User: The target is a PadR family transcriptional regulator from Chloroflexota.

Target sequence: MSLEHAILGFLNYEPMTGYELKKMIDVSINHFWPAVQSQIYKTLFRMEADGWLSVETISQETRPPRKVYTITLKGQNEFLGWLETPQPHSETRIAWLIQLFFAGQMTDEKILTNLRTLLAGYQQRLQAFTEIPDDNREKMKEDDPRDQFFWMLTADFGVAQTIGQVQWLTKVIHAIENHNYTLPTLGKFSK

Starting nanobody, numbered sequentially: QVQLVESVGGLVQPGDSLRLSCAASGPTRRFYGMAWFRQVPGKEREFVSHIWRNGITHYADSVEGRFTISRDSAKRTVYLQMNTLAPEDTAAYYCAATTRATGVADFEDRYDSWGQGTLVTVSS

In silico complex, binder last:
């Protein structure tokens, strides 16, 4: 459901190809709403059938024709109505927390192997957030400042969440390494 | 804000051609689309033509086949080539642009920048 609304949101600025939509998703919302190319094209097909998009095939002299998608009035009304509708809390399903919940049934060596792999992944994600090229920052100055604020808020949320995960995991790993199984008050590993 | 300035219009005869231009000045801002609207005194402003940043165009039924919108991407300038002009085309012509998400091209409330207008008169 939300992939359709992300696509409508991008197309509300201007018409785009499926390739251009994939590029936009990869550099913007992928960290909280990942989508692969096949999902995007399947979704575009359904959205056109629902009348939310129109498609124009543009012929090219030396290349295959390109499909360009344009938001319709119906699609815009759907998107703007969705933006105004409060969304419920996201359902959270975190498999490694199930593993951690029952980790008393595992050896510390196996627990630590899993947690260290997870920590390395979050550290890499945090590094990726901080490596935005300077050229992209200069081009963003041509965009509406209010739009830029909201776009960057979702990236800032990703940074804040990832920092918290790195810090929490580091403290948990340290406790397990030292065989410290005394559980203090809740929130102890968040500080 | 960005300012849009239309070229001088004119007085022409039926069947004549006229080319309007509209150039943006002021802060550099990304334009997702540019458009022409027109207004006959005492009537609602009506859509004429629109061009997206990627070059895709749209026309009102009343002008399709006779009018051509084009742009110079380097100059943030839009043109309206008006051929086979008729007395019904007499109006004030307005250039418009959008710098924000507005989606649908042919409603005037979707544009956040407007020119002052230029008069085109086709004698009857």
């Amino acid at each position: 459901m939300s992939l359709e609304h992300a696509i409508l949101g991008f197309l509300n600025y201007e018409p785009m190809t499926g390739y251009e939509l994939k590029k936009m998703i990869d550099v913007s919302i992928n960290h909280f709403w990942p989508a692969v190319q096949s999902q995007i094209y399947k979704t575009l097909f359904r959205m056109e059938a629902d009348g939310w998009l129109s498609v124009e095939t543009i012929s090219q002299e030396t290349r295959p024709p390109r499909k360009v998608y344009t938001i319709t009035l119906k699609g815009q009304n759907e998107f703007l109505g969705w933006l105004e509708t409060p969304q419920p809390h996201s359902e959270t399903r975190i498999a490694w927390l199930i593993q951690l919940f029952f980790a008393g049934q595992m050896t510390d060596e196996k627990i630590l192997t899993n947690l260290r792999t997870l920590l390395a992944g979050y550290q890499q994600r945090l590094q990726a957030f901080t490596e935005i090229p300077d050229d992209n920052r200069e081009k963003m100055k041509e965009d509406d400042p209010r739009d830029q604020f909201f776009w960057m808020l979702t990236a800032d949320f990703g940074v804040a969440q990832t920092i918290g995960q790195v810090q929490w995991l580091t403290k948990v790993i340290h406790a397990i390494e030292n065989h410290n199984y005394t559980l203090p008050t809740l929130g102890k590993f968040s500080k | 804000q960005v300012q849009l300035v239309e070229s001088v219009g004119g007085l022409v005869q039926p069947g004549d051609s006229l080319r309007l231009s509209c150039a943006a000045s002021g802060p550099t801002r990304r334009f997702y689309g540019m458009a022409w609207f027109r207004q006959v005194p005492g009537k609602e402003r009506e859509f004429v033509s629109h061009i997206w940043r990627n070059g895709i165009t749209h026309y009102a039924d009343s002008v399709e086949g006779r009018f051509t919108i084009s742009r110079d991407s380097a100059k943030r300038t839009v043109y309206l080539q008006m051929n086979t002009l008729a007395p019904e085309d007499t109006a004030a012509y307005y250039c418009a642009a959008t710098t924000r998400a507005t989606g649908v091209a042919d409603f005037e409330d979707r544009y956040d920048s407007w020119g002052q207008g230029t008069l085109v008169t086709v004698s009857s």

Expert: All structures and binding effects here are computed predictions, not experimental measurements.

User: What does R100→L do in the binder's CDR3?

Expert: Predicted affinity decreases sharply. The arginine lies against the target's D144, and with leucine there is no reliable binding pose. A hydrocarbon side chain is probably a poor neighbor for that carboxylate.

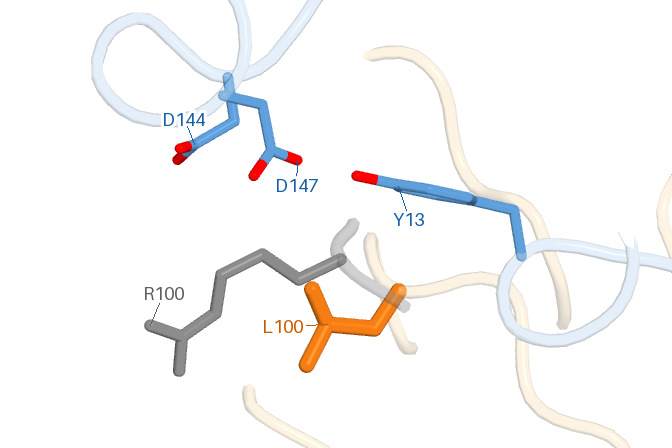
R100→L near target Y13, D144 and D147, with the old side chain gray, the new one orange and target residues blue. The close-ups each come from a single predicted structure, whose polar contacts are dashed; the description keeps to bonds found in a majority of the models.

User: What about G103→D, in the same loop?

Expert: Predicted binding is much weaker. The glycine's backbone hydrogen-bonds to the target's N12, whereas the aspartate variant has no dependable placement. Such a close approach may leave little room for a side chain.

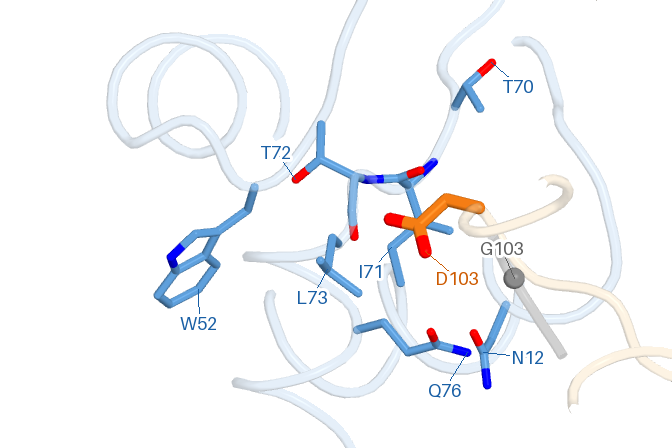
G103→D near target N12, L73 and Q76.

User: And R110→D, later in CDR3?

Expert: This is predicted to diminish binding greatly. The arginine donates a hydrogen bond to the target's Q76, and with aspartate the complex becomes uncertain. The shorter reach or reversed charge could be responsible.

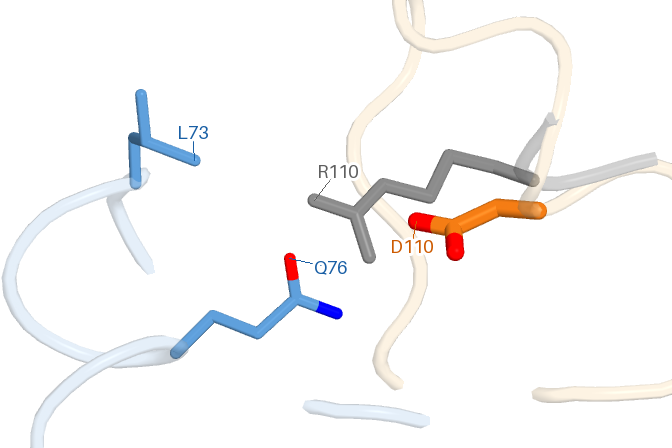
R110→D beside target L73 and Q76.

User: Suppose A101→Y, G103→H and R110→Q come together in CDR3?

Expert: Predicted affinity falls steeply. The original residues pack against the target's N12 and Y13, bond to N12, and bond to Q76, respectively. The variant has no convincing pose. Two added rings may crowd the loop, but no single replacement can be blamed.

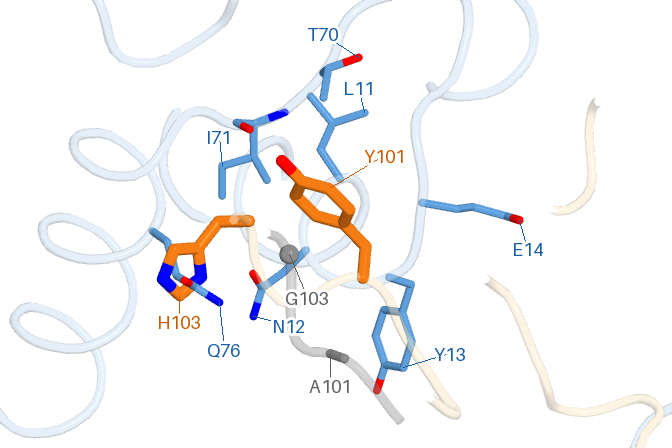
A101→Y and G103→H around target N12, Y13 and Q76.

User: How does T102→S fare in that loop?

Expert: Predicted binding is about the same. Both residues hydrogen-bond to the target's N12 and Q76 through their backbone, so threonine's methyl group appears dispensable. The starting design remains the running best.

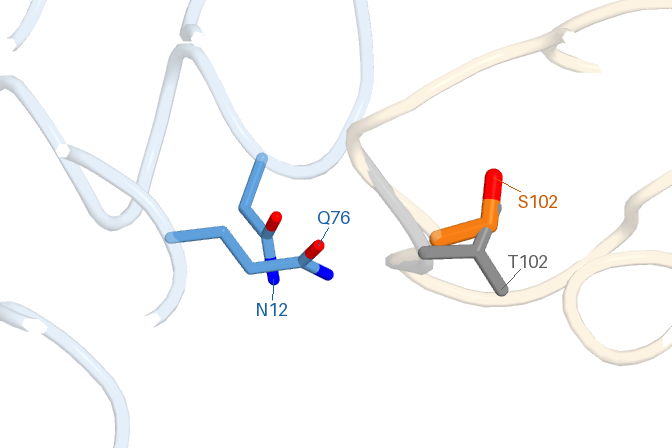
T102→S with target N12 and Q76.

User: What happens with I56→A in CDR2 plus R110→F in CDR3?

Expert: The pair is predicted to diminish binding severely. I56 rests on the target's strand residues I58 and V68, and R110 bonds to Q76; the variant cannot be placed with confidence. Alanine offers less hydrophobic surface and phenylalanine has no side-chain donor, so either could contribute.

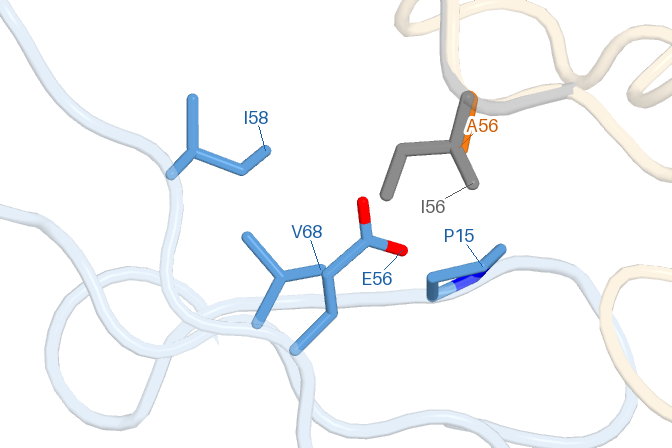
I56→A near target I58 and V68.

User: What comes of T99→S, A101→G and T102→G in CDR3?

Expert: Predicted affinity increases, and this becomes the running best. Position 99 still only grazes the target's D144, and now D147 too. Position 101 loosens its contact with N12 and Y13, while 102 keeps its backbone bond to N12 but loses the one to Q76. The binder's R110 also lets go of Q76, but its R100 gains a salt bridge with target D144. Smaller residues may let the loop settle differently, though their individual shares are unknown.

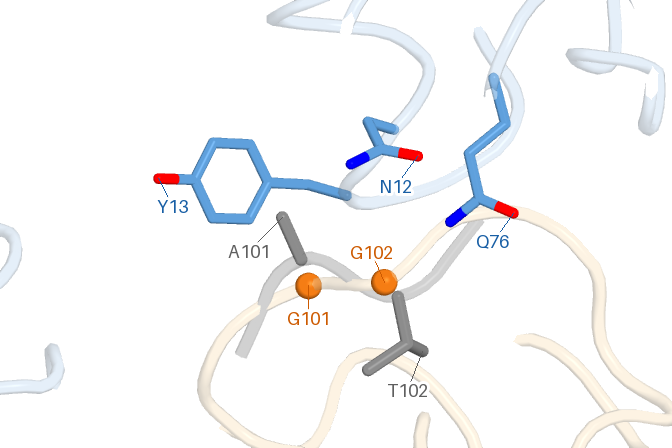
A101→G and T102→G beside target N12, Y13 and Q76.

User: From there, what does R53→Q do in CDR2?

Expert: Predicted binding becomes far weaker. The arginine forms a salt bridge with the target's E14, and the glutamine variant yields no trustworthy pose. Glutamine is polar but neutral, which suggests that the charge pairing matters.

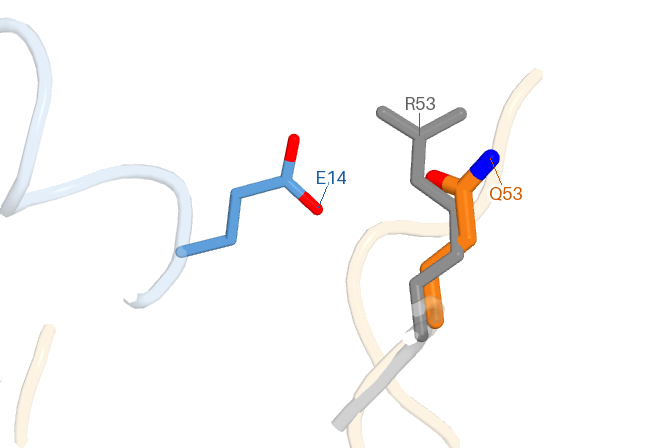
R53→Q with target E14.

User: And G102→D with G103→T in CDR3?

Expert: There is a large decrease in predicted affinity. G102 bonds to the backbone of the target's N12, and G103 lightly touches N12 and Q76. With both replaced, the binding mode is unresolved. Crowding at 103 would fit the earlier steps, but the new charge at 102 may also count.

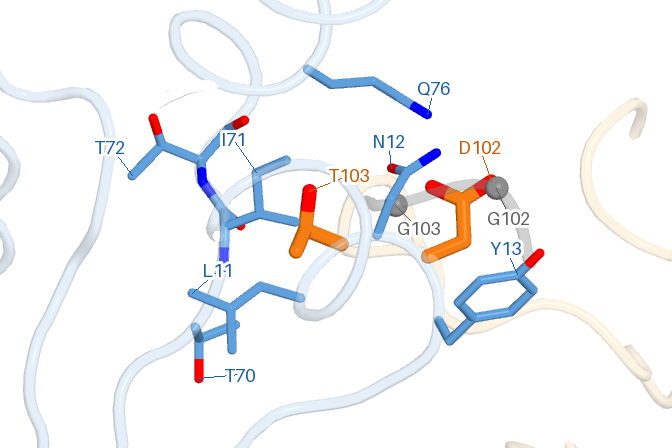
G102→D and G103→T near target N12, Y13 and Q76.

User: What about R100→K in CDR3?

Expert: Predicted affinity is essentially unchanged, so the running best keeps arginine. Its packing and salt bridge with the target's D144 give way to lysine's faint contacts with Y13, D144 and D147. Set beside leucine, this suggests that positive charge near the acidic patch matters more than one particular bridge.

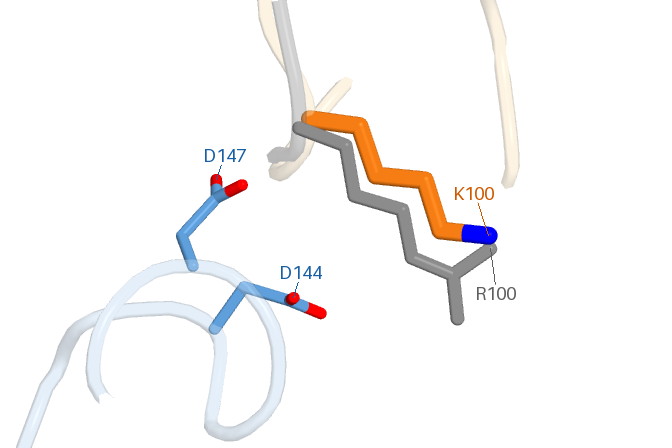
R100→K beside target D144 and D147.

User: What does the neighboring S99→H do?

Expert: It is predicted to diminish binding substantially. Serine brushes the target's D144 and D147, while histidine makes no lasting contact. The binder's R100 loses its hold on D144, and its V104 leaves L73. New contacts from binder R53 and N54 to target E14 and P15 apparently do not compensate. The ring may displace CDR3.

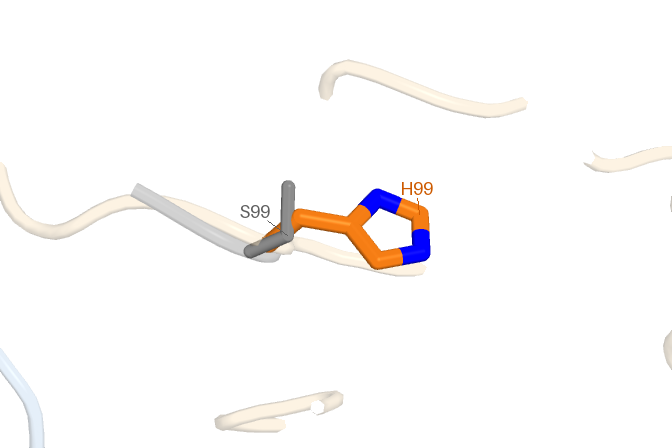
S99→H, with no target residue close enough to be drawn.

User: How about G33→V in CDR1?

Expert: This is predicted to boost binding, and it joins the running best. Neither residue touches the target consistently, but the binder's G102 gains a backbone bond with target Y13. The effect is presumably indirect, perhaps because valine restricts the backbone or supports nearby loops.

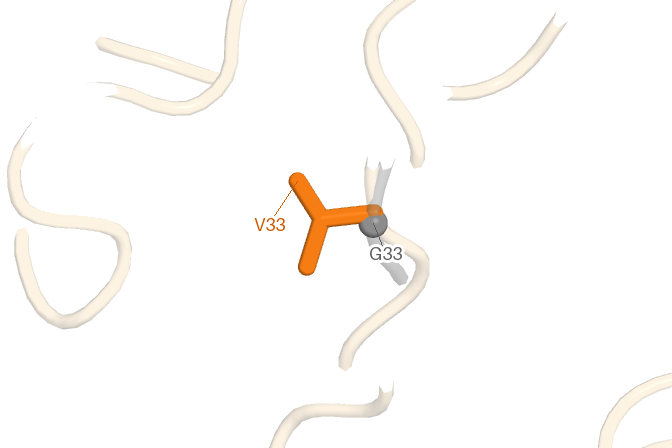
G33→V, with no target residue close enough to be drawn.

User: What follows from T98→A and V104→I in CDR3?

Expert: Predicted binding is stronger, and both carry into the running best. Position 98 has no persistent target contact either way. Valine at 104 packs against the target's T72 and L73 and makes a backbone bond to Q76; isoleucine packs against L73 and Q76.

The binder's G103 now bonds to target Q76, and R110 to the backbone of Y13. Meanwhile, backbone bonds from G102 to target Y13 and from G103 to N12 disappear, as does binder R30's packing on D143. Isoleucine may fit this helical surface better, but the step does not separate the two replacements.

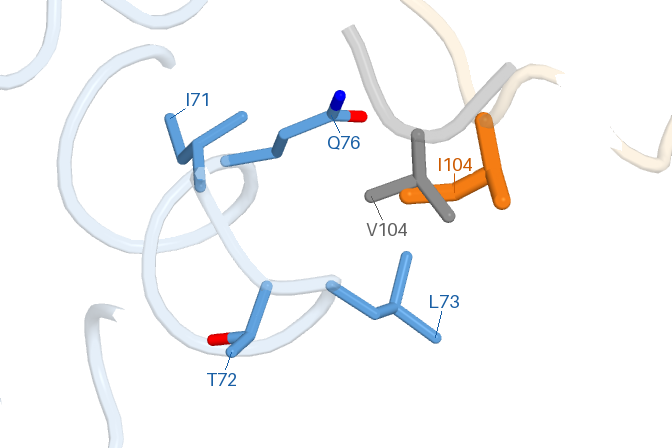
V104→I near target T72, L73 and Q76.

User: What about W52→I in CDR2, with G102→R and R110→K in CDR3?

Expert: Predicted affinity drops heavily. Beforehand, W52 lies on the target's E14 and P15, G102 bonds to N12, and R110 bonds to Y13's backbone. Afterwards no credible pose emerges. Losing the broad aromatic face, adding bulk at 102 and shortening 110 are all possible causes.

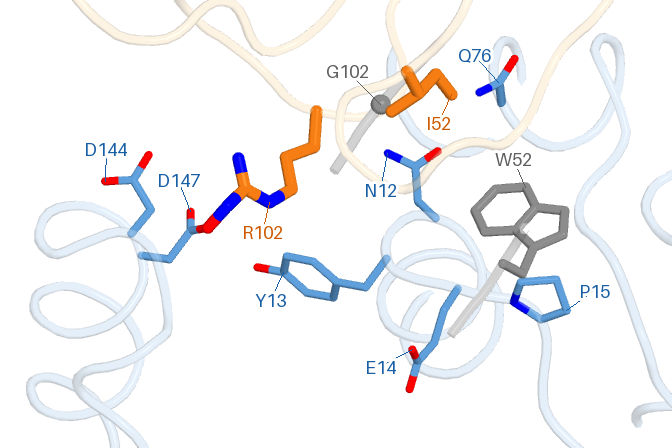
W52→I and G102→R with target N12, E14 and P15.

User: And G101→A, G102→Y and R110→K within CDR3?

Expert: Together they leave predicted binding much weaker. Position 101 skims the target's N12 and Y13 as before, but Y102 loses the backbone bond to N12 and only grazes N12 and Q76. K110 does not keep arginine's bond to Y13. Binder R30 regains packing on target D143, and binder N54 bonds to P15's backbone. The lost CDR3 bonds plausibly outweigh those gains, though the cause is not isolated.

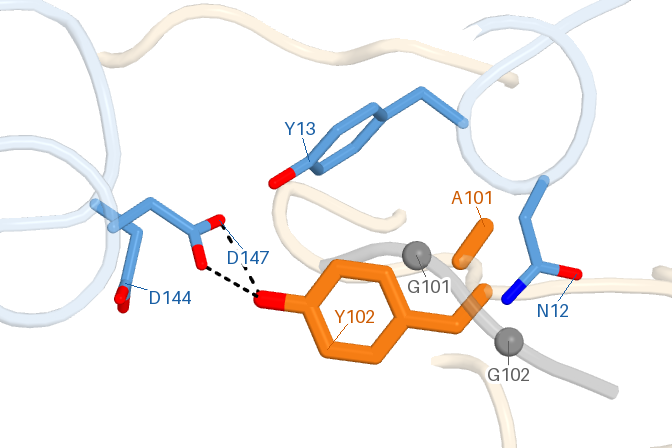
G101→A and G102→Y near target N12 and Y13.

User: What do T28→R in CDR1 and S99→N in CDR3 do?

Expert: Predicted affinity holds about level, and neither is carried forward. R28 keeps threonine's packing on the target's E142 and adds a salt bridge. Where serine only brushes D144, N99 packs against it and bonds to the backbones of E142 and D144. Binder Y32 also gains a bond to target D143. These extra contacts do not explain the flat outcome.

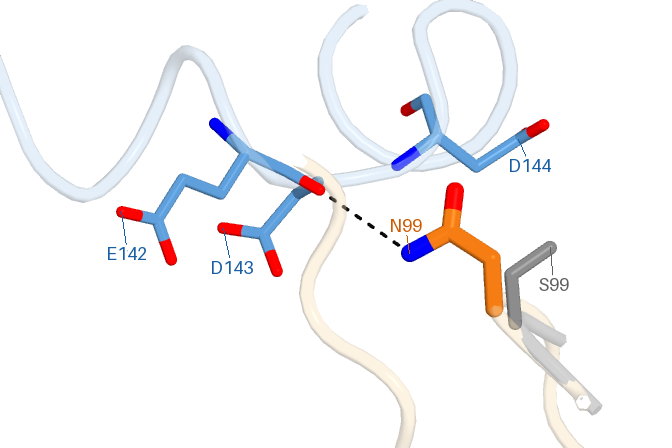
S99→N beside target E142, D143 and D144.

User: Which design is best overall, and what does this target want?

Expert: The best carries G33→V, T98→A, T99→S, A101→G, T102→G and V104→I. Its modelled interface is confident, and its predicted binding is far stronger than the starting design's.

Final sequence: QVQLVESVGGLVQPGDSLRLSCAASGPTRRFYVMAWFRQVPGKEREFVSHIWRNGITHYADSVEGRFTISRDSAKRTVYLQMNTLAPEDTAAYYCAAASRGGGIADFEDRYDSWGQGTLVTVSS

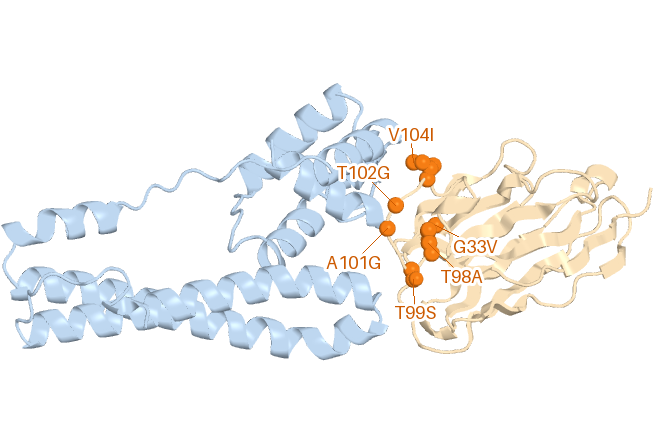
The whole final complex, with the target pale blue, the binder pale orange and side chains that differ from the start as orange spheres.

The predictions favor positive charge facing the target's acidic residues: binder R53 at E14, and arginine or lysine at 100 near D144. Binder R30, never replaced, pairs with target D143 and bonds to the backbones of K139 and E142. Arginine is also favored at 110, where it reaches the backbone of target Y13.

They favor a compact CDR3, with glycines at 101 to 103 allowing backbone bonds to the target's N12 and Q76, and valine at 33 behind the interface. The modelled packing comes from binder Y32 on target Y13 and E14, W52 on E14 and P15, I56 on I58 and V68, and I104 on L73 and Q76, although none of these is tested alone.

The predictions argue against removing the positive charge at 53 or 100, placing aspartate at 103 or 110, or putting histidine at 99. Bulky side chains at 101 to 103 also look unfavorable, though that evidence comes from combined replacements.